# Nanobody design review: a bacterial DUF6538 domain-containing protein

Target sequence: MSKMGRLVRGGNVYYHRASIPADIKDSYPKSEKTFSLKTRDYREAVKLVRVAAVEVDLKFEEHRRKIAGQRLVQQARAVVEAEQRATKT

Starting nanobody (VHH), numbered sequentially like the target: QVQLQESGGGLVQAGGSLRLSCAASGSTISGYFVGWYRQAPGKQRELVAVILSVVTDYADSVKGRFTISRDNAKNTVYLQMDSLRPEDTAVYYCNAFDLDEKSPEYWGQGTQVTVSS

Backbone model:
């Protein structure tokens, strides 16, 4: 879906709404990224939602890098532990 | 508990430049939406420029002439206005809000920009 698929109307006010991507959903603190754009004007909302969508996607990517870093540390520990066990007789 | 104060407005000849400032007090606005709006007499308020973190966008009528920026150390957002035209004449307001759904929206008092031909 395009960035415009995140623009939703609640009553008379526009919102940004996005589902959390599946690959980070279990570790993300919220079930969706939804907030008011504080405007009733469609043309304003379009500008705001485009800016919001970019920032939200940057935050999702930041979260991905955090998870990837934690997995690399866990993998490194598992290799070290396996090597230590392999050198025992 | 955020207070916004605009400054930098004034009278300028067409083709000239002005820099508007939106200084925030009370709390940092470094993670907020900050927008510049303008309203000419008898017209609806319109969004001119917006910044969130480092991402910006502009009204088509000001692209290439206006630049929004922020200085987080001074808790201030700027609007650099170049190649000013008489149709840019308006009261300019800064607006800020956090992405938190319960956070209020904040407005400054406005600063007048008048562009003479």
């Amino acid at each position: 879906m395009s960035k415009m698929g995140r623009l939703v109307r609640g009553g008379n006010v526009y919102y940004h709404r996005a589902s959390i991507p599946a690959d980070i959903k279990d570790s993300y603190p919220k079930s969706e990224k939804t907030f008011s754009l504080k405007t009733r004007d469609y043309r304003e909302a379009v500008k705001l939602v485009r800016v919001a969508a970019v920032e939200v996607d940057l935050k999702f990517e930041e979260h991905r890098r955090k998870i990837a870093g934690q997995r690399l540390v866990q993998q490194a520990r598992a290799v070290v532990e396996a090597e230590q066990r392999a050198t025992k007789t | 508990q955020v207070q916004l104060q605009e400054s930098g407005g004034g009278l300028v000849q067409a083709g000239g430049s002005l820099r508007l400032s939106c200084a925030a007090s009370g709390s940092t606005i470094s993670g907020y939406f900050v927008g510049w709006y303008r309203q000419a007499p008898g017209k609806q308020r319109e969004l001119v420029a917006v910044i969130l973190s480092v991402v910006t966008d502009y009204a088509d009528s000001v692209k290439g002439r206006f630049t929004i920026s922020r200085d987080n150390a001074k808790n201030t957002v700027y609007l650099q206005m170049d190649s000013l035209r008489p149709e840019d004449t308006a009261v300019y307001y800064c607006n800020a809000f956090d992405l938190d759904e319960k956070s209020p929206e904040y407005w400054g008092q406005g600063t007048q920009v008048t562009v003479s031909s």

Every structure and binding effect described here comes from computational prediction, and none has been measured.

## The CDRs and the target's helical face

The first variant combines F33Y in CDR1 with Y58W in CDR2, and it underperforms the starting nanobody in silico. Originally, binder F33 rests against target L37, L48, V51 and A52, while binder Y58 makes a backbone hydrogen bond to target K47. The variant cannot be placed reliably. A hydroxyl may be unwelcome in the nonpolar surroundings of position 33, but either substitution could be responsible.

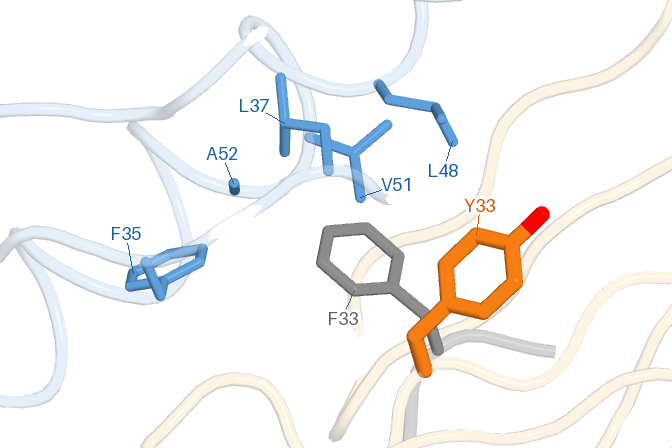
F33Y beside target F35, L37, L48, V51 and A52, with the old side chain gray, the new one orange and target residues blue. Only one of the repeated predictions is pictured each time, with dashes for its possible hydrogen bonds; the text goes by what most predictions agree on, which may be fewer bonds.

With L52V in CDR2 and F97S in CDR3, the modelled interaction gets much weaker. Binder L52 lies against target A52 and E55, and binder F97 against target L37 and K38. Both replacements are smaller, and the lost nonpolar surface may explain why no dependable pose emerges.

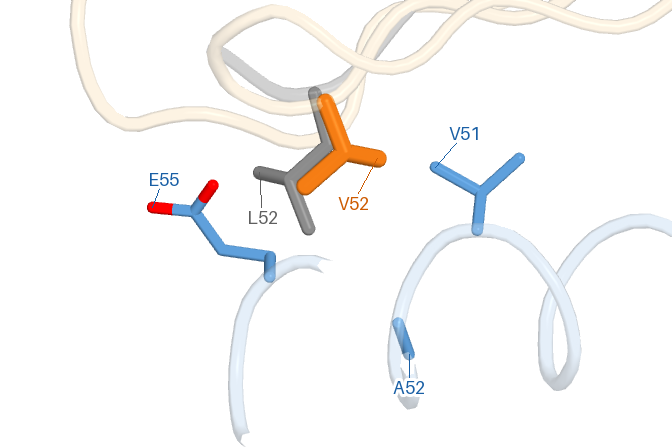
L52V, overlaid on the parent pose, near target V51, A52 and E55.

V50Y and S53E, both in CDR2, are predicted to diminish binding sharply. The parent sequence sets V50 against target L48 and S53 against target E55. Tyrosine could crowd the first site and glutamate could repel E55, though the variant's position is too uncertain to check either idea.

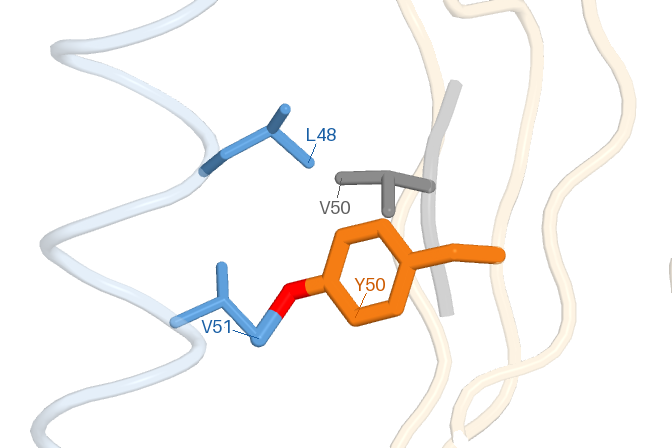
V50Y next to target L48 and V51.

Pairing S53R with E101G in CDR3 makes the modelled interface deteriorate severely. Arginine might be expected to complement target E55, yet no reliable complex forms. Binder E101 only grazes target K38 in the parent, but removing its charge and loosening the loop may also matter.

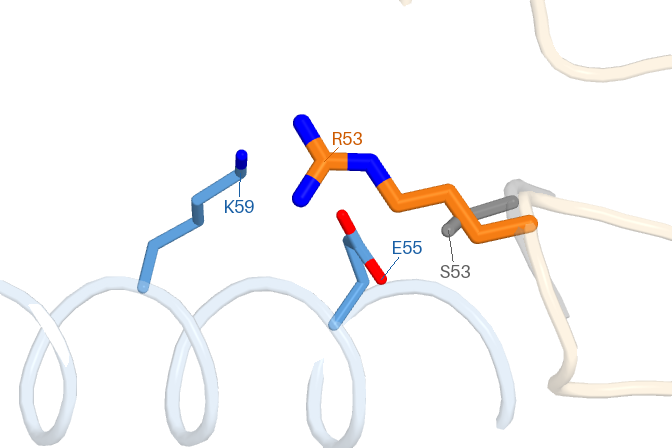
S53R, overlaid on the parent pose, near target E55 and K59.

The variant carrying F33V and the CDR2 substitution D57M underperforms heavily in silico. Valine probably cannot cover the hydrophobic patch that F33 spans, and methionine removes a negative charge lying loosely beside target K47, R50 and V51. With the pose unresolved, the two effects cannot be separated.

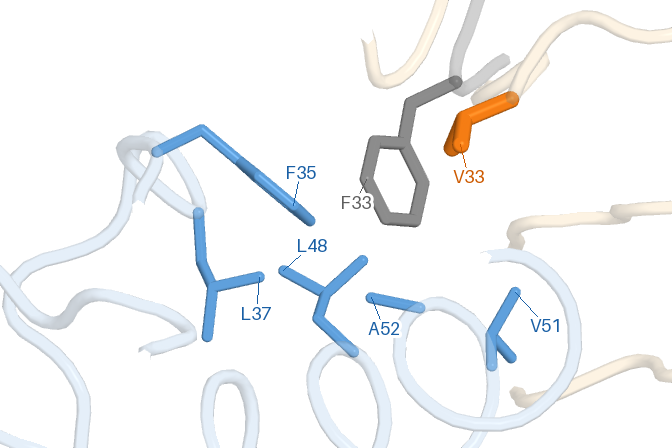
F33V among target F35, L37, L48, V51 and A52.

## Loop contacts around target K33, F35 and E55

L99T, alone in CDR3, is predicted to boost binding greatly. Leucine lies against target F35, and threonine keeps that contact while adding a backbone hydrogen bond to target K33. Both target residues are in strands, and a short, β-branched side chain may help CDR3 settle alongside them. L99T is carried into the parent sequence.

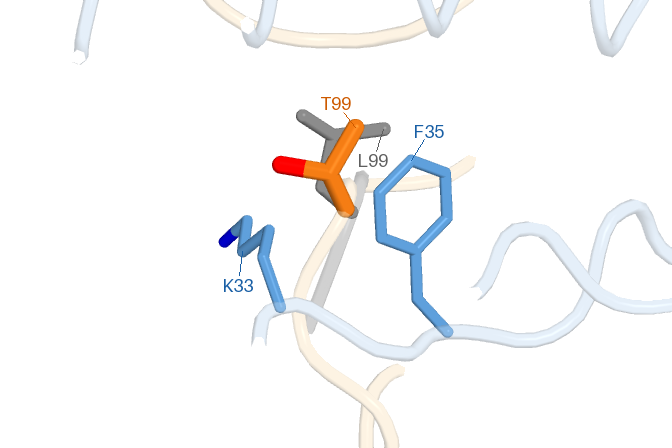
L99T beside target K33 and F35.

Adding F33P and Y58L makes the modelled interaction far weaker. In this parent, F33 reaches target F35 as well as L37, L48, V51 and A52, and Y58 retains its backbone bond to target K47. Proline offers less surface and constrains the CDR1 backbone, a plausible cause of the now uncertain pose, although Y58L may contribute.

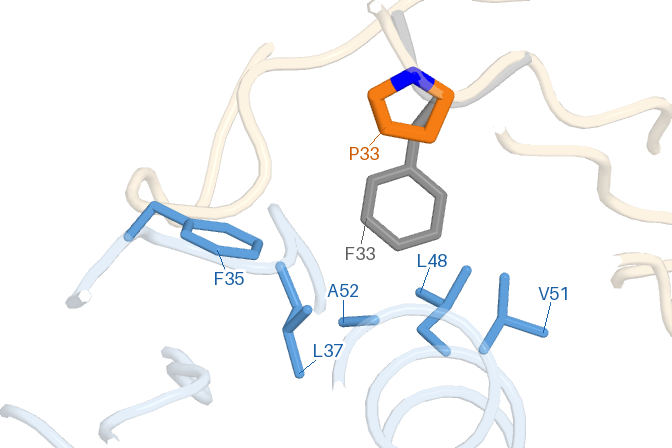
F33P, overlaid on the parent pose, among target F35, L37, L48, V51 and A52.

The modelled interface improves with S53G in CDR2 and S103G in CDR3. Position 53 still only brushes target E55, and position 103 keeps its backbone hydrogen bond to target K38. The gains appear elsewhere, as binder Y37 meets target E44 and binder L52 meets target A52. Glycine may let the loops seat more comfortably, but neither substitution can be credited alone. Both are retained.

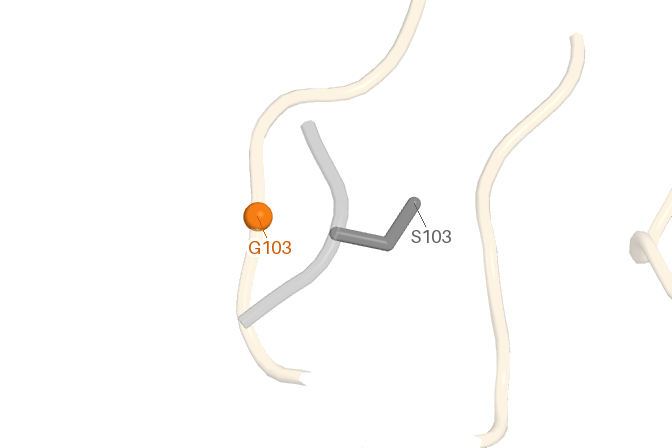
S103G, with no target residue near enough to be drawn.

A variant with L52Y and the CDR3 substitution E105D outperforms the parent sequence in silico. Tyrosine keeps leucine's contacts with target A52 and E55 and extends to target F35, while aspartate stays against target K38. Binder V50 gains target V51, and binder D57 forms a salt bridge with target K47. In exchange, binder F33 loses target F35 and binder Y37 loses target E44. An aromatic ring linking helix and strand is an appealing explanation, but the gain belongs to the pair, and both join the parent sequence.

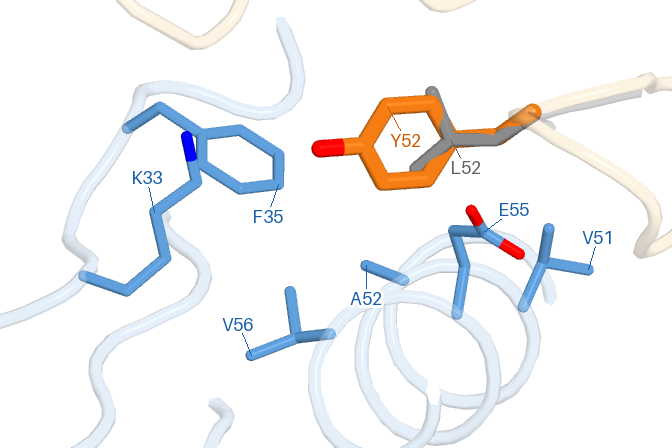
L52Y with target K33, F35, V51, A52, E55 and V56.

## CDR2 and target K47

D57V with A59Q is predicted to diminish binding drastically. Parent D57 touches target V51 and forms the salt bridge with target K47, whereas binder A59 has no consistent target contact. The variant has no trustworthy pose, and losing the charge pair is the more obvious suspect.

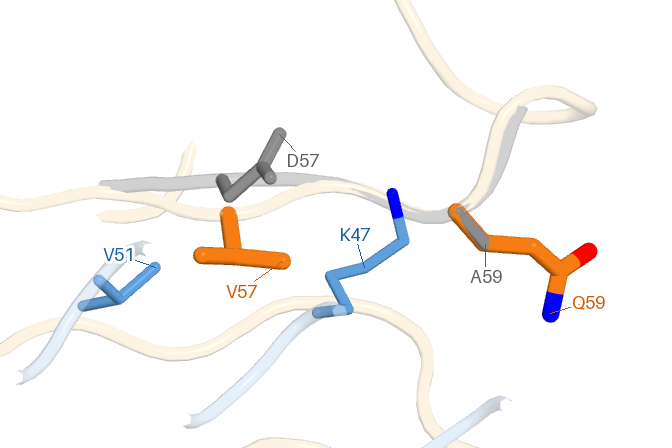
D57V and A59Q, overlaid on the parent pose, near target K47 and V51.

When D57V is combined with V54M instead, the modelled interaction again gets much weaker. Binder V54 makes a backbone hydrogen bond to target E55 in the parent, and its fate is unclear because the variant cannot be positioned reliably. Two large losses sharing D57V suggest that the aspartate matters, though neither isolates it.

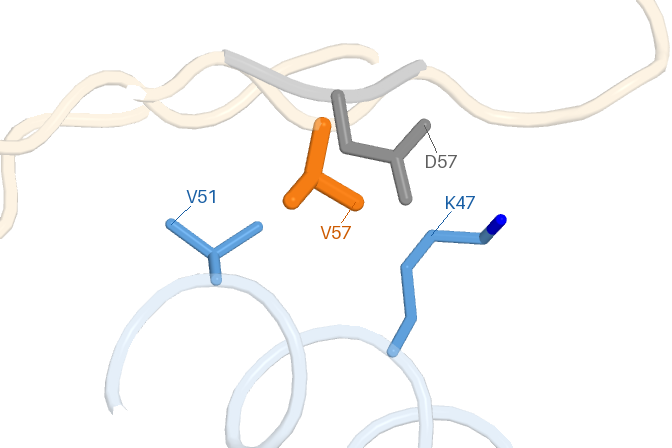
D57V, overlaid on the parent pose, near target K47 and V51.

## Where the target's strand and helix meet

Y52L with T99K underperforms by a wide margin in silico. Both parent residues touch target F35, and T99 also has the backbone bond to target K33. Lysine would bring a positive charge toward K33. Since leucine at 52 supports a defined pose in earlier parents and this variant has none, T99K is the likelier cause.

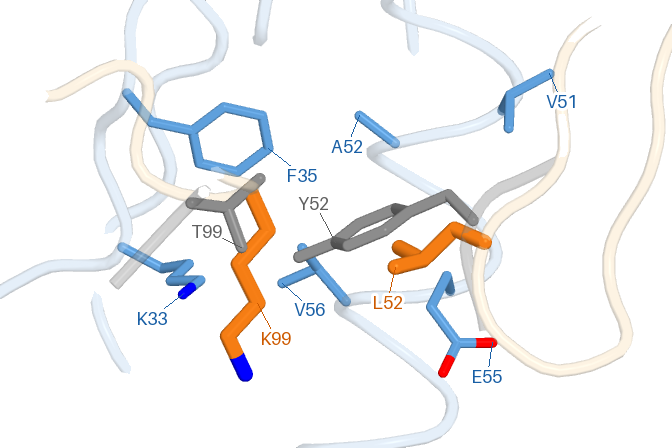
Y52L and T99K, overlaid on the parent pose, near target K33, F35, A52 and E55.

Under Y52H and G53A, the modelled interface deteriorates greatly. Histidine is smaller and more polar than the tyrosine spanning target F35, A52 and E55, and alanine restricts the backbone where glycine skims E55. Either change could account for the failure to find a convincing pose.

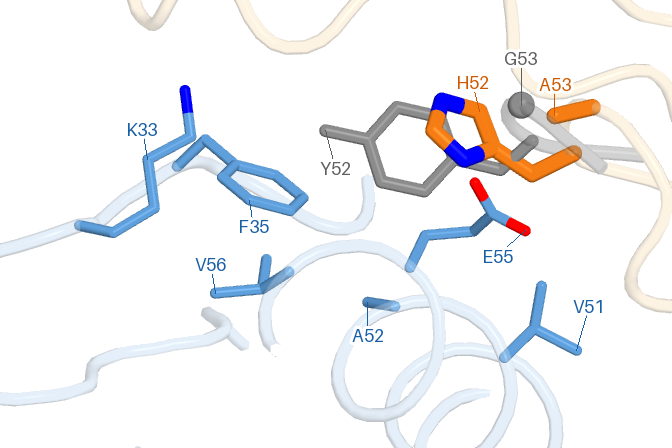
Y52H and G53A near target F35, V51, A52 and E55.

V54T with Y58W leaves predicted binding about level. Threonine preserves the backbone bond to target E55 and adds another hydrogen bond to it. Tryptophan loses tyrosine's backbone bond to target K47 and makes no lasting contact, while binder K63 no longer sits near the like charge of K47. These changes may offset each other. Y58W is tolerated here, which hints that F33Y caused the first variant's loss, albeit in a different background. The parent sequence is kept.

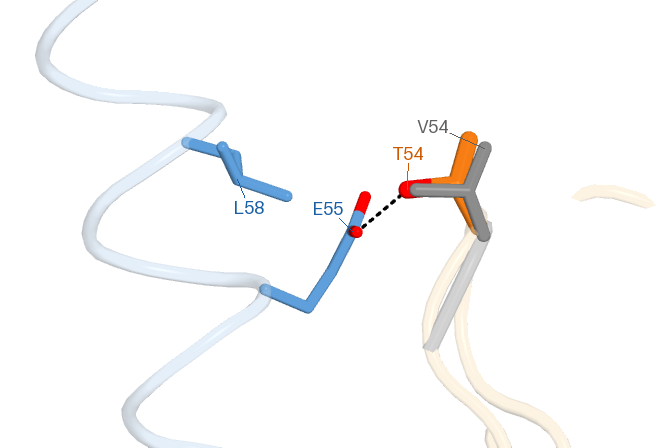
V54T beside target E55 and L58.

The modelled interaction becomes far weaker with F97D and P104D in CDR3. F97 covers target F35, L37 and K38, while P104 only skims K38. Although aspartates might seem suited to nearby lysines, they replace an aromatic contact and a proline that may shape the loop, and no reliable pose remains.

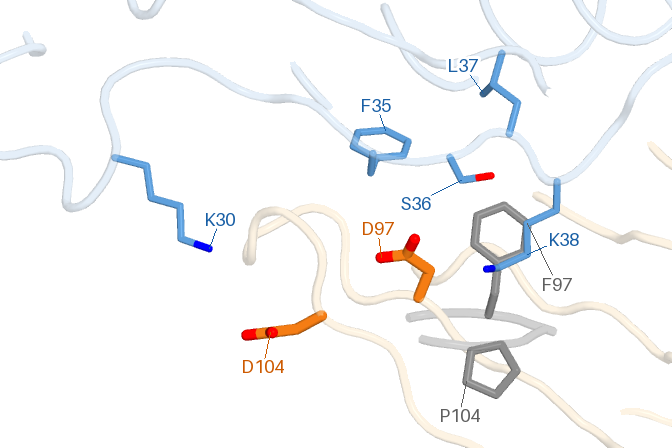
F97D and P104D near target K30, F35, S36, L37 and K38.

## Polar contacts at target E55 and K33

G53N on its own is predicted to diminish binding. Where glycine makes only glancing contact, asparagine rests against target E55 and hydrogen-bonds to it, but binder V54 loses its backbone bond to the same residue. The new side chain may therefore gain its contact at the expense of a better loop arrangement.

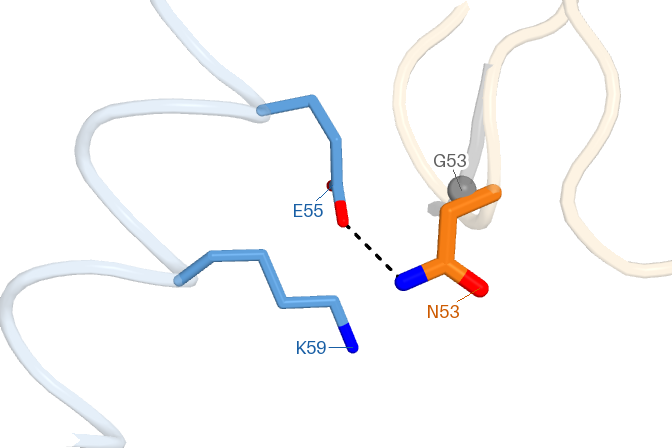
G53N beside target E55 and K59.

T99E, also a single substitution, underperforms substantially in silico. Glutamate stays against target F35 and trades threonine's backbone bond to target K33 for a salt bridge. Binder D100 gains a salt bridge to target K30, binder Y37 regains target E44, and binder K63 leaves the vicinity of target K47. However, binder F33 shifts toward target F35 and loses target L48 and V51. The added charge pairs apparently cannot make up for the lost backbone bond and hydrophobic contacts.

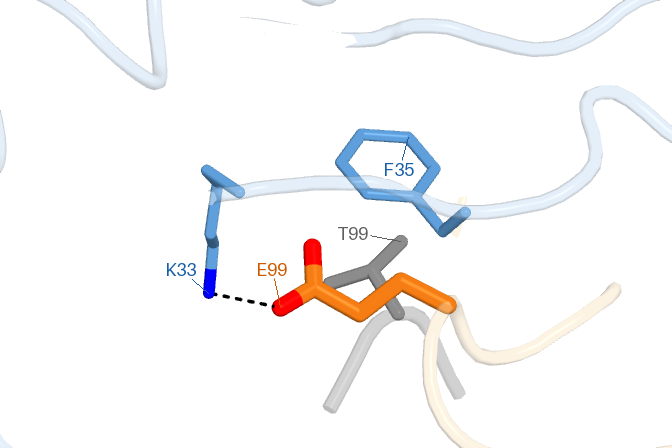
T99E beside target K33 and F35.

## CDR2 and target L48 and V51

Combining V50Y with T56S makes the modelled interface deteriorate sharply. Parent V50 fits against target L48 and V51, while binder T56 lightly touches V51. As with the earlier V50Y variant, the pose is uncertain. T56S is a modest change, so crowding by the tyrosine seems the more probable explanation.

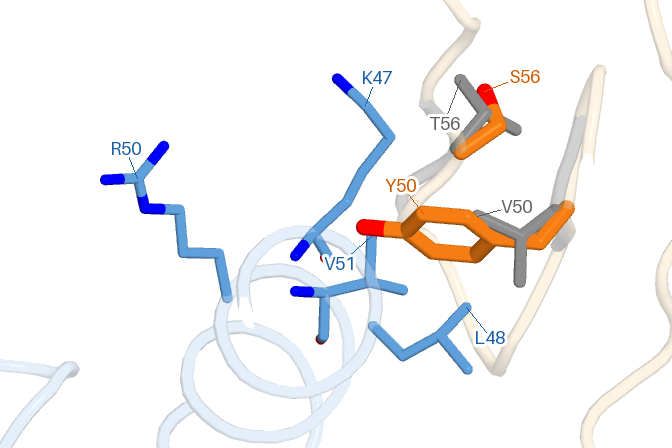
V50Y and T56S, overlaid on the parent pose, near target K47, L48, R50 and V51.

With V50S alone, the modelled interaction gets much weaker. Serine puts a small polar group where valine meets target L48 and V51, and the nanobody no longer docks convincingly. Together with the tyrosine variants, this suggests that the site needs a compact hydrophobic side chain.

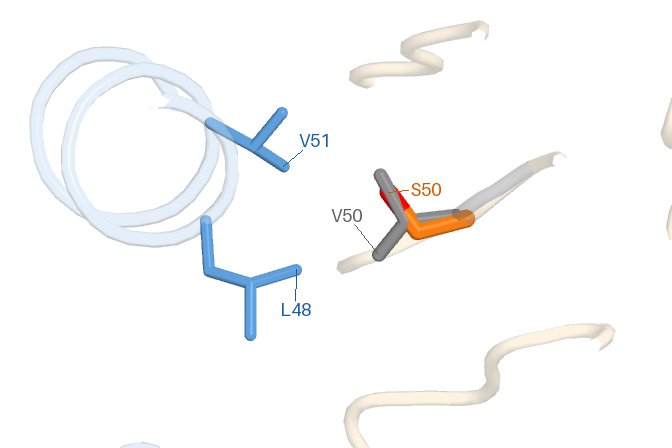
V50S, overlaid on the parent pose, near target L48 and V51.

## What the predictions favor

The best design carries L52Y, S53G, L99T, S103G and E105D. It far outperforms the starting nanobody in silico, and its interface is predicted with confidence.

Final sequence: QVQLQESGGGLVQAGGSLRLSCAASGSTISGYFVGWYRQAPGKQRELVAVIYGVVTDYADSVKGRFTISRDNAKNTVYLQMDSLRPEDTAVYYCNAFDTDEKGPDYWGQGTQVTVSS

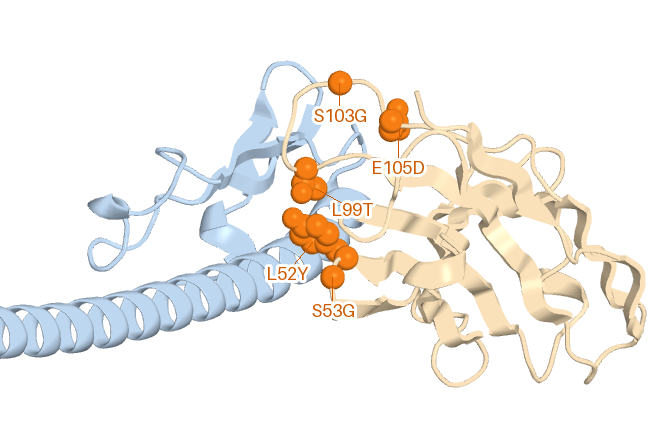
The final complex, with the target pale blue, the binder pale orange and side chains that differ from the start shown as orange spheres.

The predictions favor a hydrophobic center over target L48, V51 and A52, supplied by phenylalanine at binder position 33 and compact valine at 50. Framework L47 and CDR2 V55 extend that coverage along the helical face. Around target F35 they favor aromatic residues, with binder Y52 reaching across from target A52 and E55 and binder F97 also covering target L37 and K38.

The polar contacts lie around this center. Threonine is the best residue tried at binder position 99, with its backbone bond to target K33. Binder D57 and D100 pair with target K47 and K33 respectively, and D105 rests against target K38. Further backbone bonds join binder V54, Y58, D100 and G103 to target E55, K47, K30 and K38, in that order. Glycine is favored at binder position 53, whereas G103 and D105 are supported only as members of paired substitutions. Binder positions 54 and 58 show some tolerance.

The predictions argue against a polar or bulky residue at binder position 50, a charge at 99 and a larger side chain at 53. On the weaker evidence of paired substitutions, they also discourage replacing binder F33, Y52, D57 or F97. A new salt bridge or hydrogen bond does not ensure stronger predicted binding here, particularly when it comes with the loss of a backbone bond or of hydrophobic contact with the helix.